# Redesigning a minibinder against a Shigella leucine-rich repeat protein

Our target is a leucine-rich repeat domain-containing protein from Shigella, possibly just one domain of it: MLPINNNFSLSQNSFYNTISGTYADYFSAWDKWEKQALPGEERDEAVSRLKECLINNSDELRLDRLNLSSLPDNLPAQITLLNVSYNQLTNLP

We start from this 84-residue minibinder: QKGKYAFYNVNLNKGGPPYIPFGIDKEKVEKVKTKEDAKKLAKETVEEVKEKYPELFSEEKKENRKALERQLEEIFKSLGKVKN

Predicted structure:
């Protein structure tokens, strides 16, 4: 049995958190929000896009067509374009 | 990174059309610190959008105002990093 998958993932996440304390706050909030996903929500894909947006300093964030019922507490601050179409953000809880 | 956020393809109802492009000054969003701040900015922004797209907010489409306001409130809380 190779523990490398778990060790590799933890080491990579720990490395990113160590390099950028600001990123650690974003990643922690996004991972918590991801765990609260409702059935059918693609919060795992959303978090992947959020992390890429932050790491690459992208100015566009596309979270469309992911059946999202909410957004996480914080989004990357550098964006100038946000696409959240085809989600469920207008639904009451 | 100019002084505005641009929002495209905001849903007005479930399963959502139409797409509404609009912008808002980042300065206004940066002042959002509470849930009440986000609600106030969302209401203000809805009035600006209604002025630009009056057909989307006719008497026959009265739910569109609430749908947009809720979506904007969620967006502004998220961009403003409002604590729960």
């Amino acid at each position: 049995m190779l523990p490398i998958n778990n060790n590799f993932s933890l080491s990579q996440n720990s490395f990113y958190n160590t390099i950028s304390g600001t990123y650690a706050d974003y990643f922690s909030a996004w991972d918590k929000w991801e765990k609260q996903a409702l059935p059918g929500e693609e919060r795992d894909e959303a978090v992947s896009r959020l992390k890429e947006c932050l790491i690459n300093n992208s100015d566009e964030l596309r979270l469309d067509r992911l059946n999202l019922s909410s957004l996480p507490d914080n989004l990357p601050a550098q964006i100038t374009l946000l696409n959240v179409s085809y989600n469920q953000l207008t639904n009451l809880p | 990174q100019k002084g505005k956020y641009a929002f495209y393809n905001v849903n007005l109802n479930k399963g959502g059309p139409p797409y509404i492009p609009f912008g808002i000054d980042k300065e206004k969003v940066e002042k959002v610190k509470t849930k009440e701040d986000a609600k106030k900015l969302a209401k203000e922004t809805v009035e600006e959008v209604k002025e630009k797209y009056p057909e989307l907010f006719s008497e026959e489409k009265k739910e569109n105002r609430k749908a947009l306001e809720r979506q904007l409130e969620e967006i502004f809380k998220s961009l403003g990093k409002v604590k729960n």

The site comprises a short target strand, Leu81 to Asn83, and the loops on either side. The binder's first strand lies along that strand, while its third helix faces a leucine-rich patch that includes the target's Leu71, Leu75 and Leu89. Every structure and outcome here is a structural model's prediction, plausible but unverified.

In each round we substitute binder residues in the best design so far, the parent, and compare the variant with it.

## Round 1: Arg70Asp

We begin in the third helix, where Arg70 rests against the target's Leu92. With aspartate there, the variant is less likely to bind, by the model, and we keep the starting design. No reliable docked structure emerges. Perhaps a short, charged side chain cannot cover a leucine as arginine's long stem can.

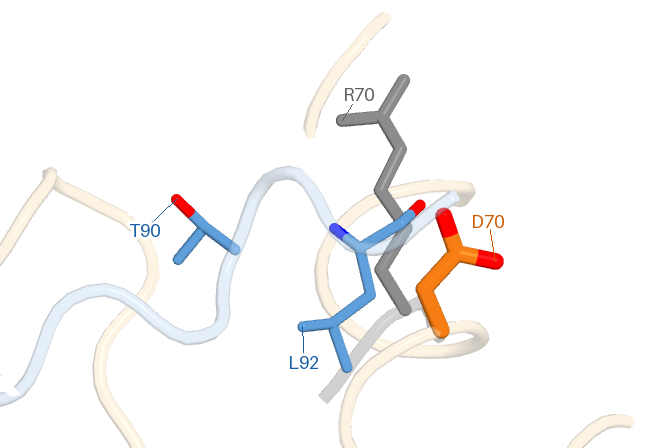
Arg70Asp beside the target's Thr90 and Leu92, with the old side chain gray, the new one orange and target residues blue. These views use one predicted model apiece and draw its polar contacts as dashes; the description keeps to bonds found in a majority of the models.

## Round 2: Ala6Leu/Val82Lys

Ala6, in the first strand, forms a backbone hydrogen bond with the target's Leu82, while Val82, in a loop, has no lasting partner. The modelled interaction is essentially unchanged, so the parent stays. Leu6 keeps the bond and reaches the target's Leu81, and Lys82 grazes its Asn74, but these added contacts bring no net gain.

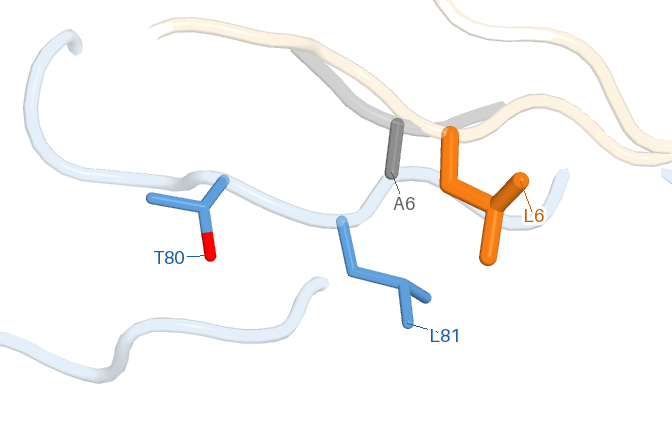
Ala6Leu with the target's Thr80 and Leu81.

## Round 3: Ser78Met/Asn84His

Ser78, in the third helix, sits against the target's Leu71 and Leu75 and hydrogen-bonds to its Pro72 backbone. The binder's terminal Asn84 bonds to the target's Asp73. Replacing both is expected to hurt, and we discard the variant, which the model cannot place with confidence. Methionine lacks serine's hydroxyl and needs more room, though the histidine may share the blame.

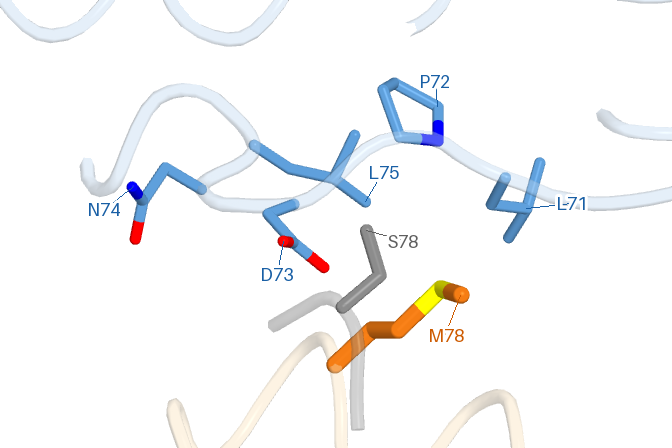
Ser78Met beside the target's Leu71 to Leu75.

## Round 4: Glu74Ile/Asn84Gln

Glu74, in the third helix, touches the target's Ser70 and Leu71, hydrogen-bonding to the latter's backbone. Asn84, again, bonds to the target's Asp73. The modelled interface improves, and we have a new parent. Ile74 leans on the target's Leu71, while Gln84 only brushes Asp73. Taking a charge off a hydrophobic patch plausibly helps, but we cannot separate the two substitutions.

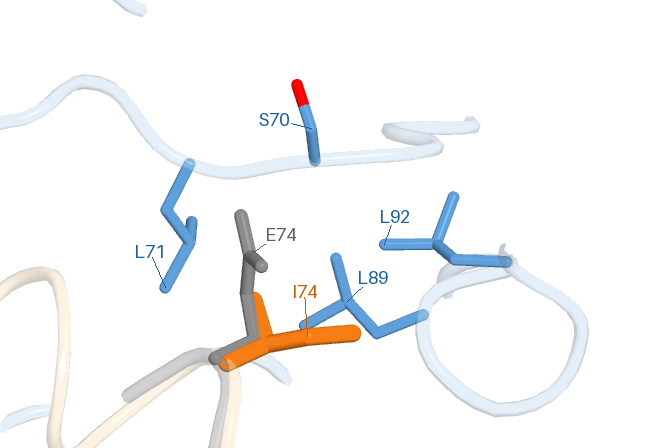
Glu74Ile among the target's Ser70, Leu71, Leu89 and Leu92.

## Round 5: Phe7Lys

Back in the first strand, Phe7 now makes only slight contact with the target's Leu82. The lysine variant scores above the parent and replaces it. Lys7 forms a backbone hydrogen bond with that leucine, and the binder's Tyr19 settles against the target's Ser85. Since the bond involves no side chain, lysine probably acts indirectly, letting the strands align more closely.

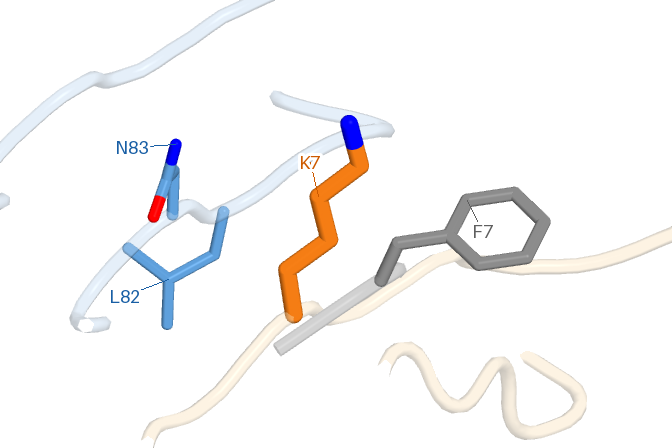
Phe7Lys near the target's Leu82 and Asn83, with the old binder laid onto the new pose.

## Round 6: Asn9Pro/Gln71Thr/Ile75Trp/Ser78Gln

Asn9, in the strand, skims the target's Val84 and Ser85. On the helix, Gln71 meets the target's Leu89 and Thr90, Ile75 meets its Val84, and Ser78 holds its Leu71, Pro72 and Leu75. The modelled interface deteriorates sharply, and the parent stands. There is no trustworthy complex to inspect. Proline lacks the backbone NH used in strand pairing, and tryptophan and glutamine add bulk, so we have several suspects.

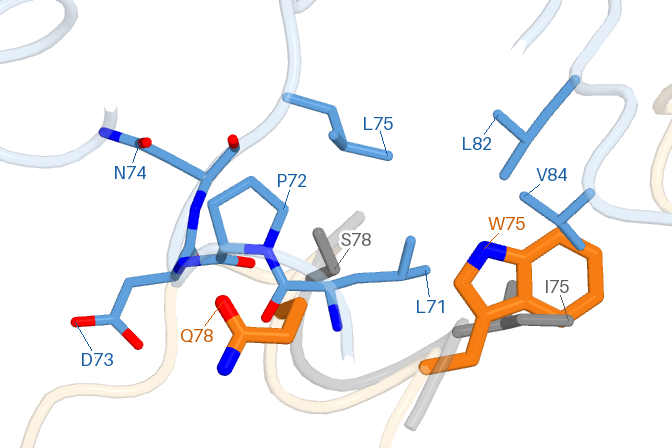
Ser78Gln and Ile75Trp near the target's Leu71, Pro72, Leu75 and Val84, with the variant laid onto the parent's pose.

## Round 7: Tyr19Leu

Tyr19 reaches from a binder loop to lie against the target's Ser85. With leucine in its place, the modelled interaction gets much weaker, so tyrosine stays. Leu19 hardly reaches the serine. In this parent, the larger ring seems to supply contact that leucine cannot.

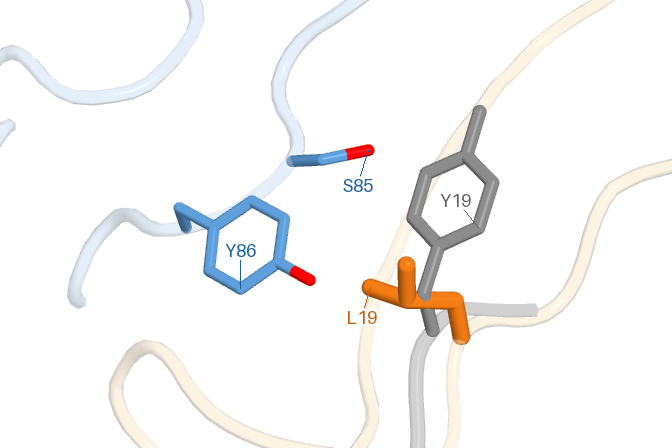
Tyr19Leu beside the target's Ser85 and Tyr86.

## Round 8: Lys7Glu/Ile74Phe

Lys7 pairs through its backbone with the target's Leu82, and Ile74 now touches the target's Leu71 and Leu89. This variant scores far below the parent and is dropped. Its docking is too uncertain to read. The reversed charge may disturb the strand, or the rigid ring may crowd the leucines.

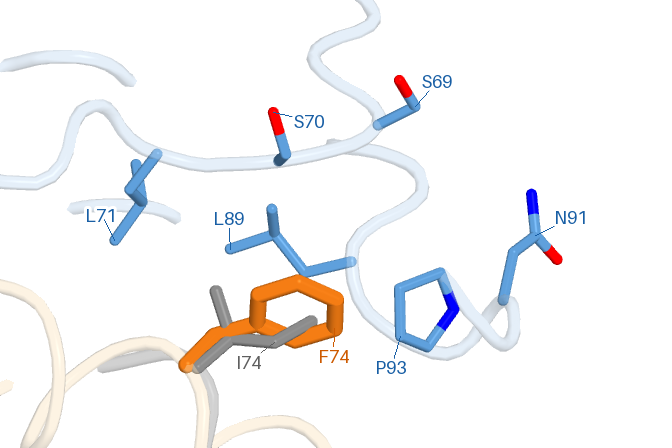
Ile74Phe with the target's Ser70, Leu71 and Leu89.

## Round 9: Lys81Gly

Lys81, in the binder's tail, touches the target's Asn74 and hydrogen-bonds to its Tyr26 and its Leu75 backbone. Removing the side chain is expected to help, and we carry glycine forward. Gly81 only grazes the target's Asp73 and Asn74, but its neighbour Val82 gains a backbone hydrogen bond with Asp73. Glycine's flexibility may let the tail lie more comfortably.

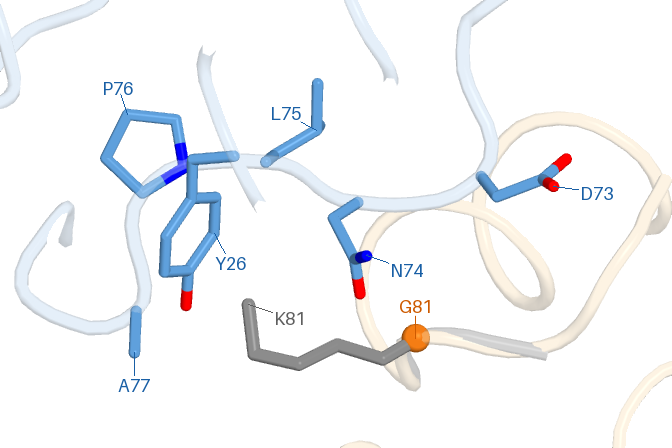
Lys81Gly near the target's Tyr26, Asp73, Asn74 and Leu75.

## Round 10: Ala6Ile/Tyr8Ile/Ala67Lys/Ile74Thr

In the strand, Ala6 brushes the target's Thr80 and Tyr8 lies on its Leu82. In the helix, Ala67 meets the target's Thr90, and Ile74 its Leu71 and Leu89. The modelled interaction gets stronger, and all four substitutions enter the parent.

Ile6 now rests on the target's Thr80, and Thr74 adds Ser70 to its two leucines. Ile8 makes only faint contact and Lys67 none that persists. Elsewhere, the binder's Val10, Lys26 and Ile75 gain contacts, while its Val82 loses the backbone bond. Isoleucine favors strands, which may help, but no single substitution can take the credit.

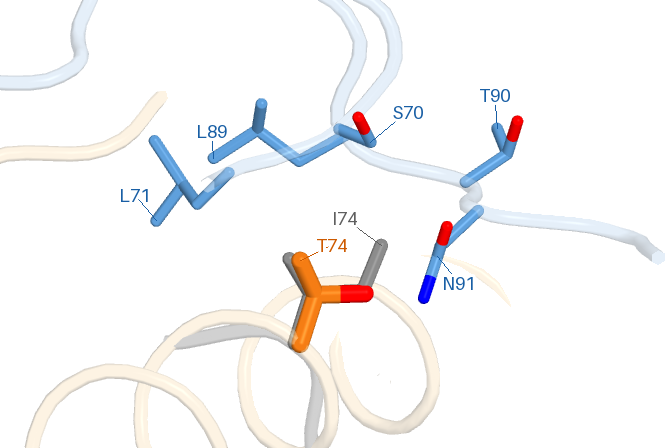
Ile74Thr among the target's Ser70, Leu71, Leu89 and Thr90.

## Round 11: Ile6Lys/Val10Ser/Lys14Val/Gln71Arg

These binder residues, in order, touch the target's Thr80, Val84, Gln88 and Leu89. By the model, the variant is far less likely to bind, and we set it aside. It finds no dependable position on the target. Making two hydrophobic strand residues polar could be costly, as could putting a charge beside the target's Leu89.

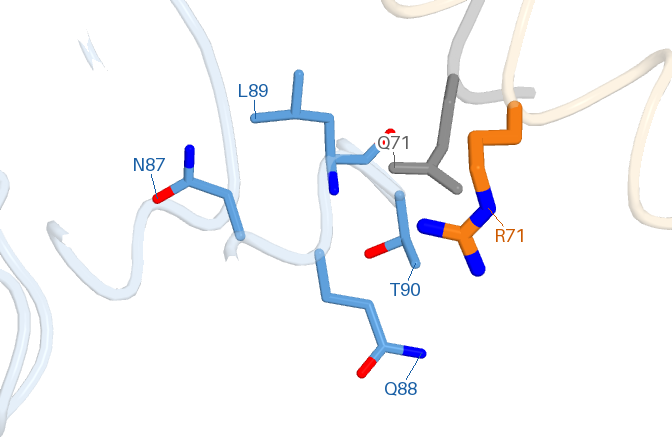
Gln71Arg near the target's Asn87 to Thr90, with the variant laid onto the parent's pose.

## Round 12: Lys26Glu/Arg70Gly

Lys26, in the first helix, hydrogen-bonds to the backbone of the target's Ala77 and Ile79. Arg70 lightly touches the target's Leu89, Thr90 and Leu92. The modelled interaction gets weaker, so we retain the parent. Glu26 loses both bonds, understandably, since a carboxylate cannot donate to backbone carbonyls. Gly70 skims the target's Thr90 and Asn91, and new hydrogen bonds to those two from the binder's Glu73, Thr74 and Lys77 apparently do not compensate.

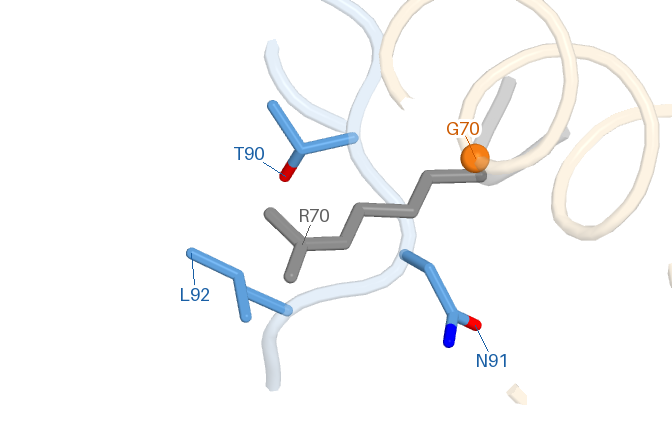
Arg70Gly beside the target's Thr90, Asn91 and Leu92.

## Round 13: Lys14His/Arg70Met/Ile75Trp

Lys14, in a loop, rests on the target's Gln88. Arg70 skims its Leu89, Thr90 and Leu92, and Ile75 fits against its Val84 and Leu89. The trio is expected to hurt badly and goes no further. The model cannot settle on a complex. As in round 6, tryptophan at 75 may be too large, though neither round tests it alone.

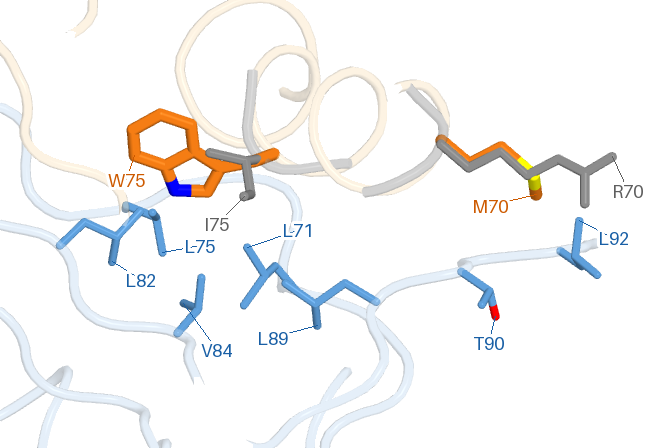
Ile75Trp and Arg70Met near the target's Val84, Leu89, Thr90 and Leu92, with the variant laid onto the parent's pose.

## Round 14: Val10Leu/Gln71Trp/Ser78Tyr/Gln84Thr

Val10 touches the target's Val84, and Gln71 its Leu89. Ser78 nestles between the target's Leu71 and Leu75, bonding to the backbone at Pro72 and Leu75, while Gln84 bonds to the target's Asp73. We see the modelled interface deteriorate severely, and keep the parent. No convincing arrangement remains. Two big rings on the helix's contact face could well hold it off the target.

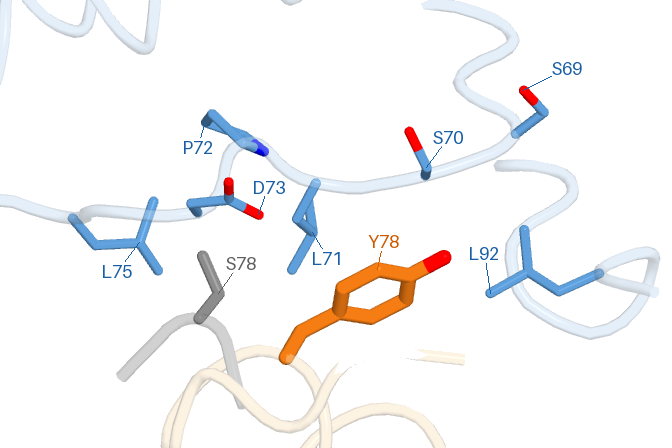
Ser78Tyr amid the target's Leu71, Pro72, Asp73 and Leu75.

## Round 15: Gln71Val

Now we change Gln71 alone, where it meets the target's Leu89. Valine scores about level with the parent, so glutamine remains. Val71 touches the target's Leu89 and Thr90, and the binder's Asn9 gains a hydrogen bond, but its Thr74 and Ile75 each give up a contact. The amide appears dispensable here.

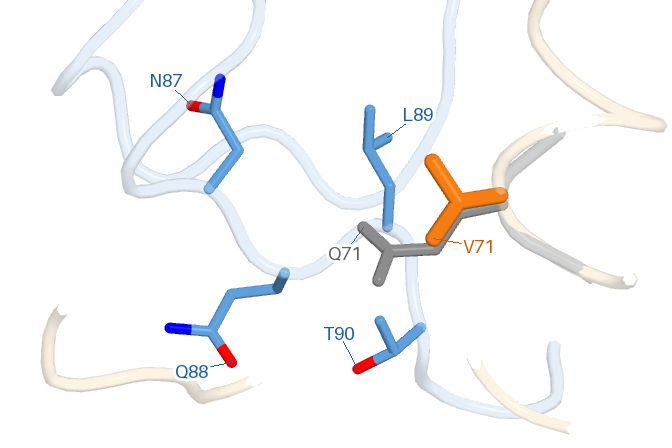
Gln71Val beside the target's Asn87 to Thr90.

## Round 16: Asn11Asp/Lys14Gln/Tyr19Leu

All three sit in the loop after the first strand. Asn11 touches the target's Ser85 and bonds to its Tyr86 backbone, Lys14 rests on its Gln88, and Tyr19 both leans on and bonds to Tyr86. The variant is more likely to bind, by the model, and becomes the parent.

Asp11 keeps the old contacts and also lies against the target's Tyr86. Gln14 lets go, Leu19 only brushes the target's Ser85, and the binder's Val10, Thr74 and Ile75 each lose a contact. The contacts do not explain the gain. Recall that Tyr19Leu alone was predicted to hurt greatly: its effect seems to depend on the surrounding sequence.

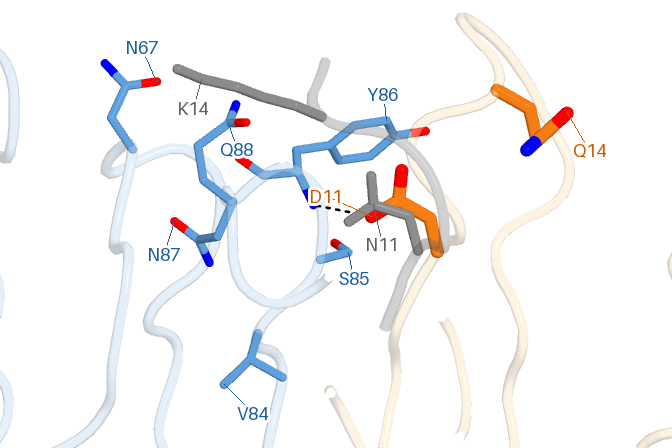
Asn11Asp and Lys14Gln along the target's Val84 to Gln88.

## Round 17: Thr74Ile

Thr74 now touches just the target's Leu71. Restoring isoleucine leaves the modelled interface about as it was, and threonine stays. Ile74 also reaches the target's Leu89 and Thr90, and the binder's Arg70 picks up the target's Asn91. Either compact, branched side chain seems to suffice.

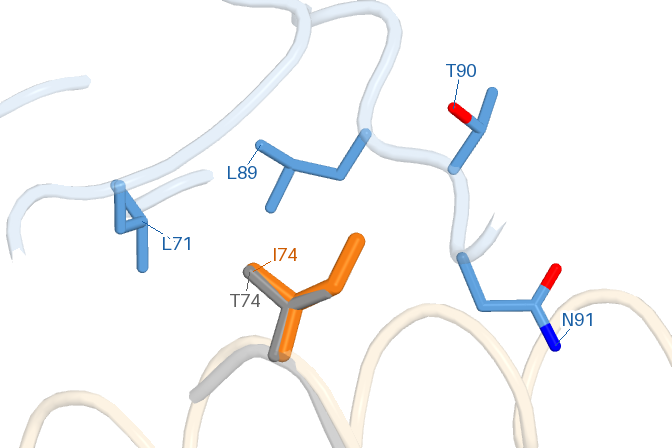
Thr74Ile with the target's Leu71, Leu89, Thr90 and Asn91.

## Round 18: Tyr5Leu/Lys26Leu/Ser78Arg

Tyr5, in the strand, grazes the target's Thr80. Lys26 bonds to the backbone of the target's Ala77 and Ile79, and Ser78 occupies its niche by the target's Leu71, Pro72 and Leu75. The variant scores far below the parent, which we keep.

Leu5 still grazes the same threonine, but Leu26 loses its hold. Arg78 makes extensive contacts, including a salt bridge with the target's Asp73, while the binder's Lys83 and Gln84 lose that aspartate. The binder's Leu79 gains a contact and Asp11 loses one. Arginine may displace the tail, although losing Lys26 could matter as much.

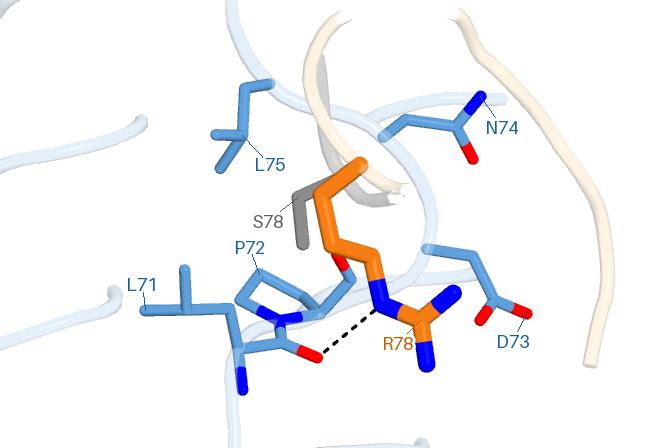
Ser78Arg beside the target's Leu71 to Leu75.

## What this target wants from a binder

The best design overall comes from round 16: QKGKYIKINVDLNQGGPPLIPFGIDKEKVEKVKTKEDAKKLAKETVEEVKEKYPELFSEEKKENRKKLERQLETIFKSLGGVKQ

It carries Ala6Ile/Phe7Lys/Tyr8Ile/Asn11Asp/Lys14Gln/Tyr19Leu/Ala67Lys/Glu74Thr/Lys81Gly/Asn84Gln, scores far above the start, and has a confidently predicted interface.

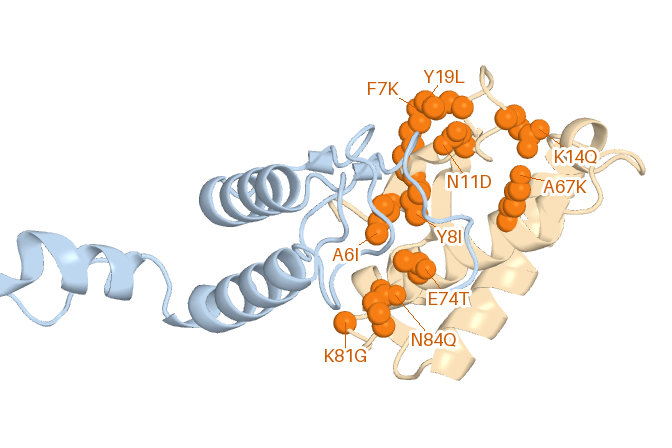
The final complex, with the target pale blue, the binder pale orange and side chains that differ from the start as orange spheres.

The predictions favor a binder strand paired backbone to backbone with the target's Thr80 to Ser85, through Lys7 and Asn9. Ile6 covers the target's Thr80, and Asp11 and Asn13 extend the hydrogen bonding to its Tyr86, Asn87 and Thr90. Position 26 seems to need a donor such as lysine for the target's backbone at Ala77 and Ile79.

On the third helix, they favor a close fit to the leucine patch: arginine at 70, glutamine or valine at 71, threonine or isoleucine at 74, isoleucine at 75, a small serine at 78 and leucine at 79. Glycine at 81 suits a tail that lies along the target's Asp73.

They argue against aspartate at 70, bulky rings on the helix's contact face and anything larger than serine at 78, although the evidence on size comes entirely from combined substitutions. Tyr19 is best replaced only with its context in mind. Throughout, extra contacts alone are a poor guide to predicted binding.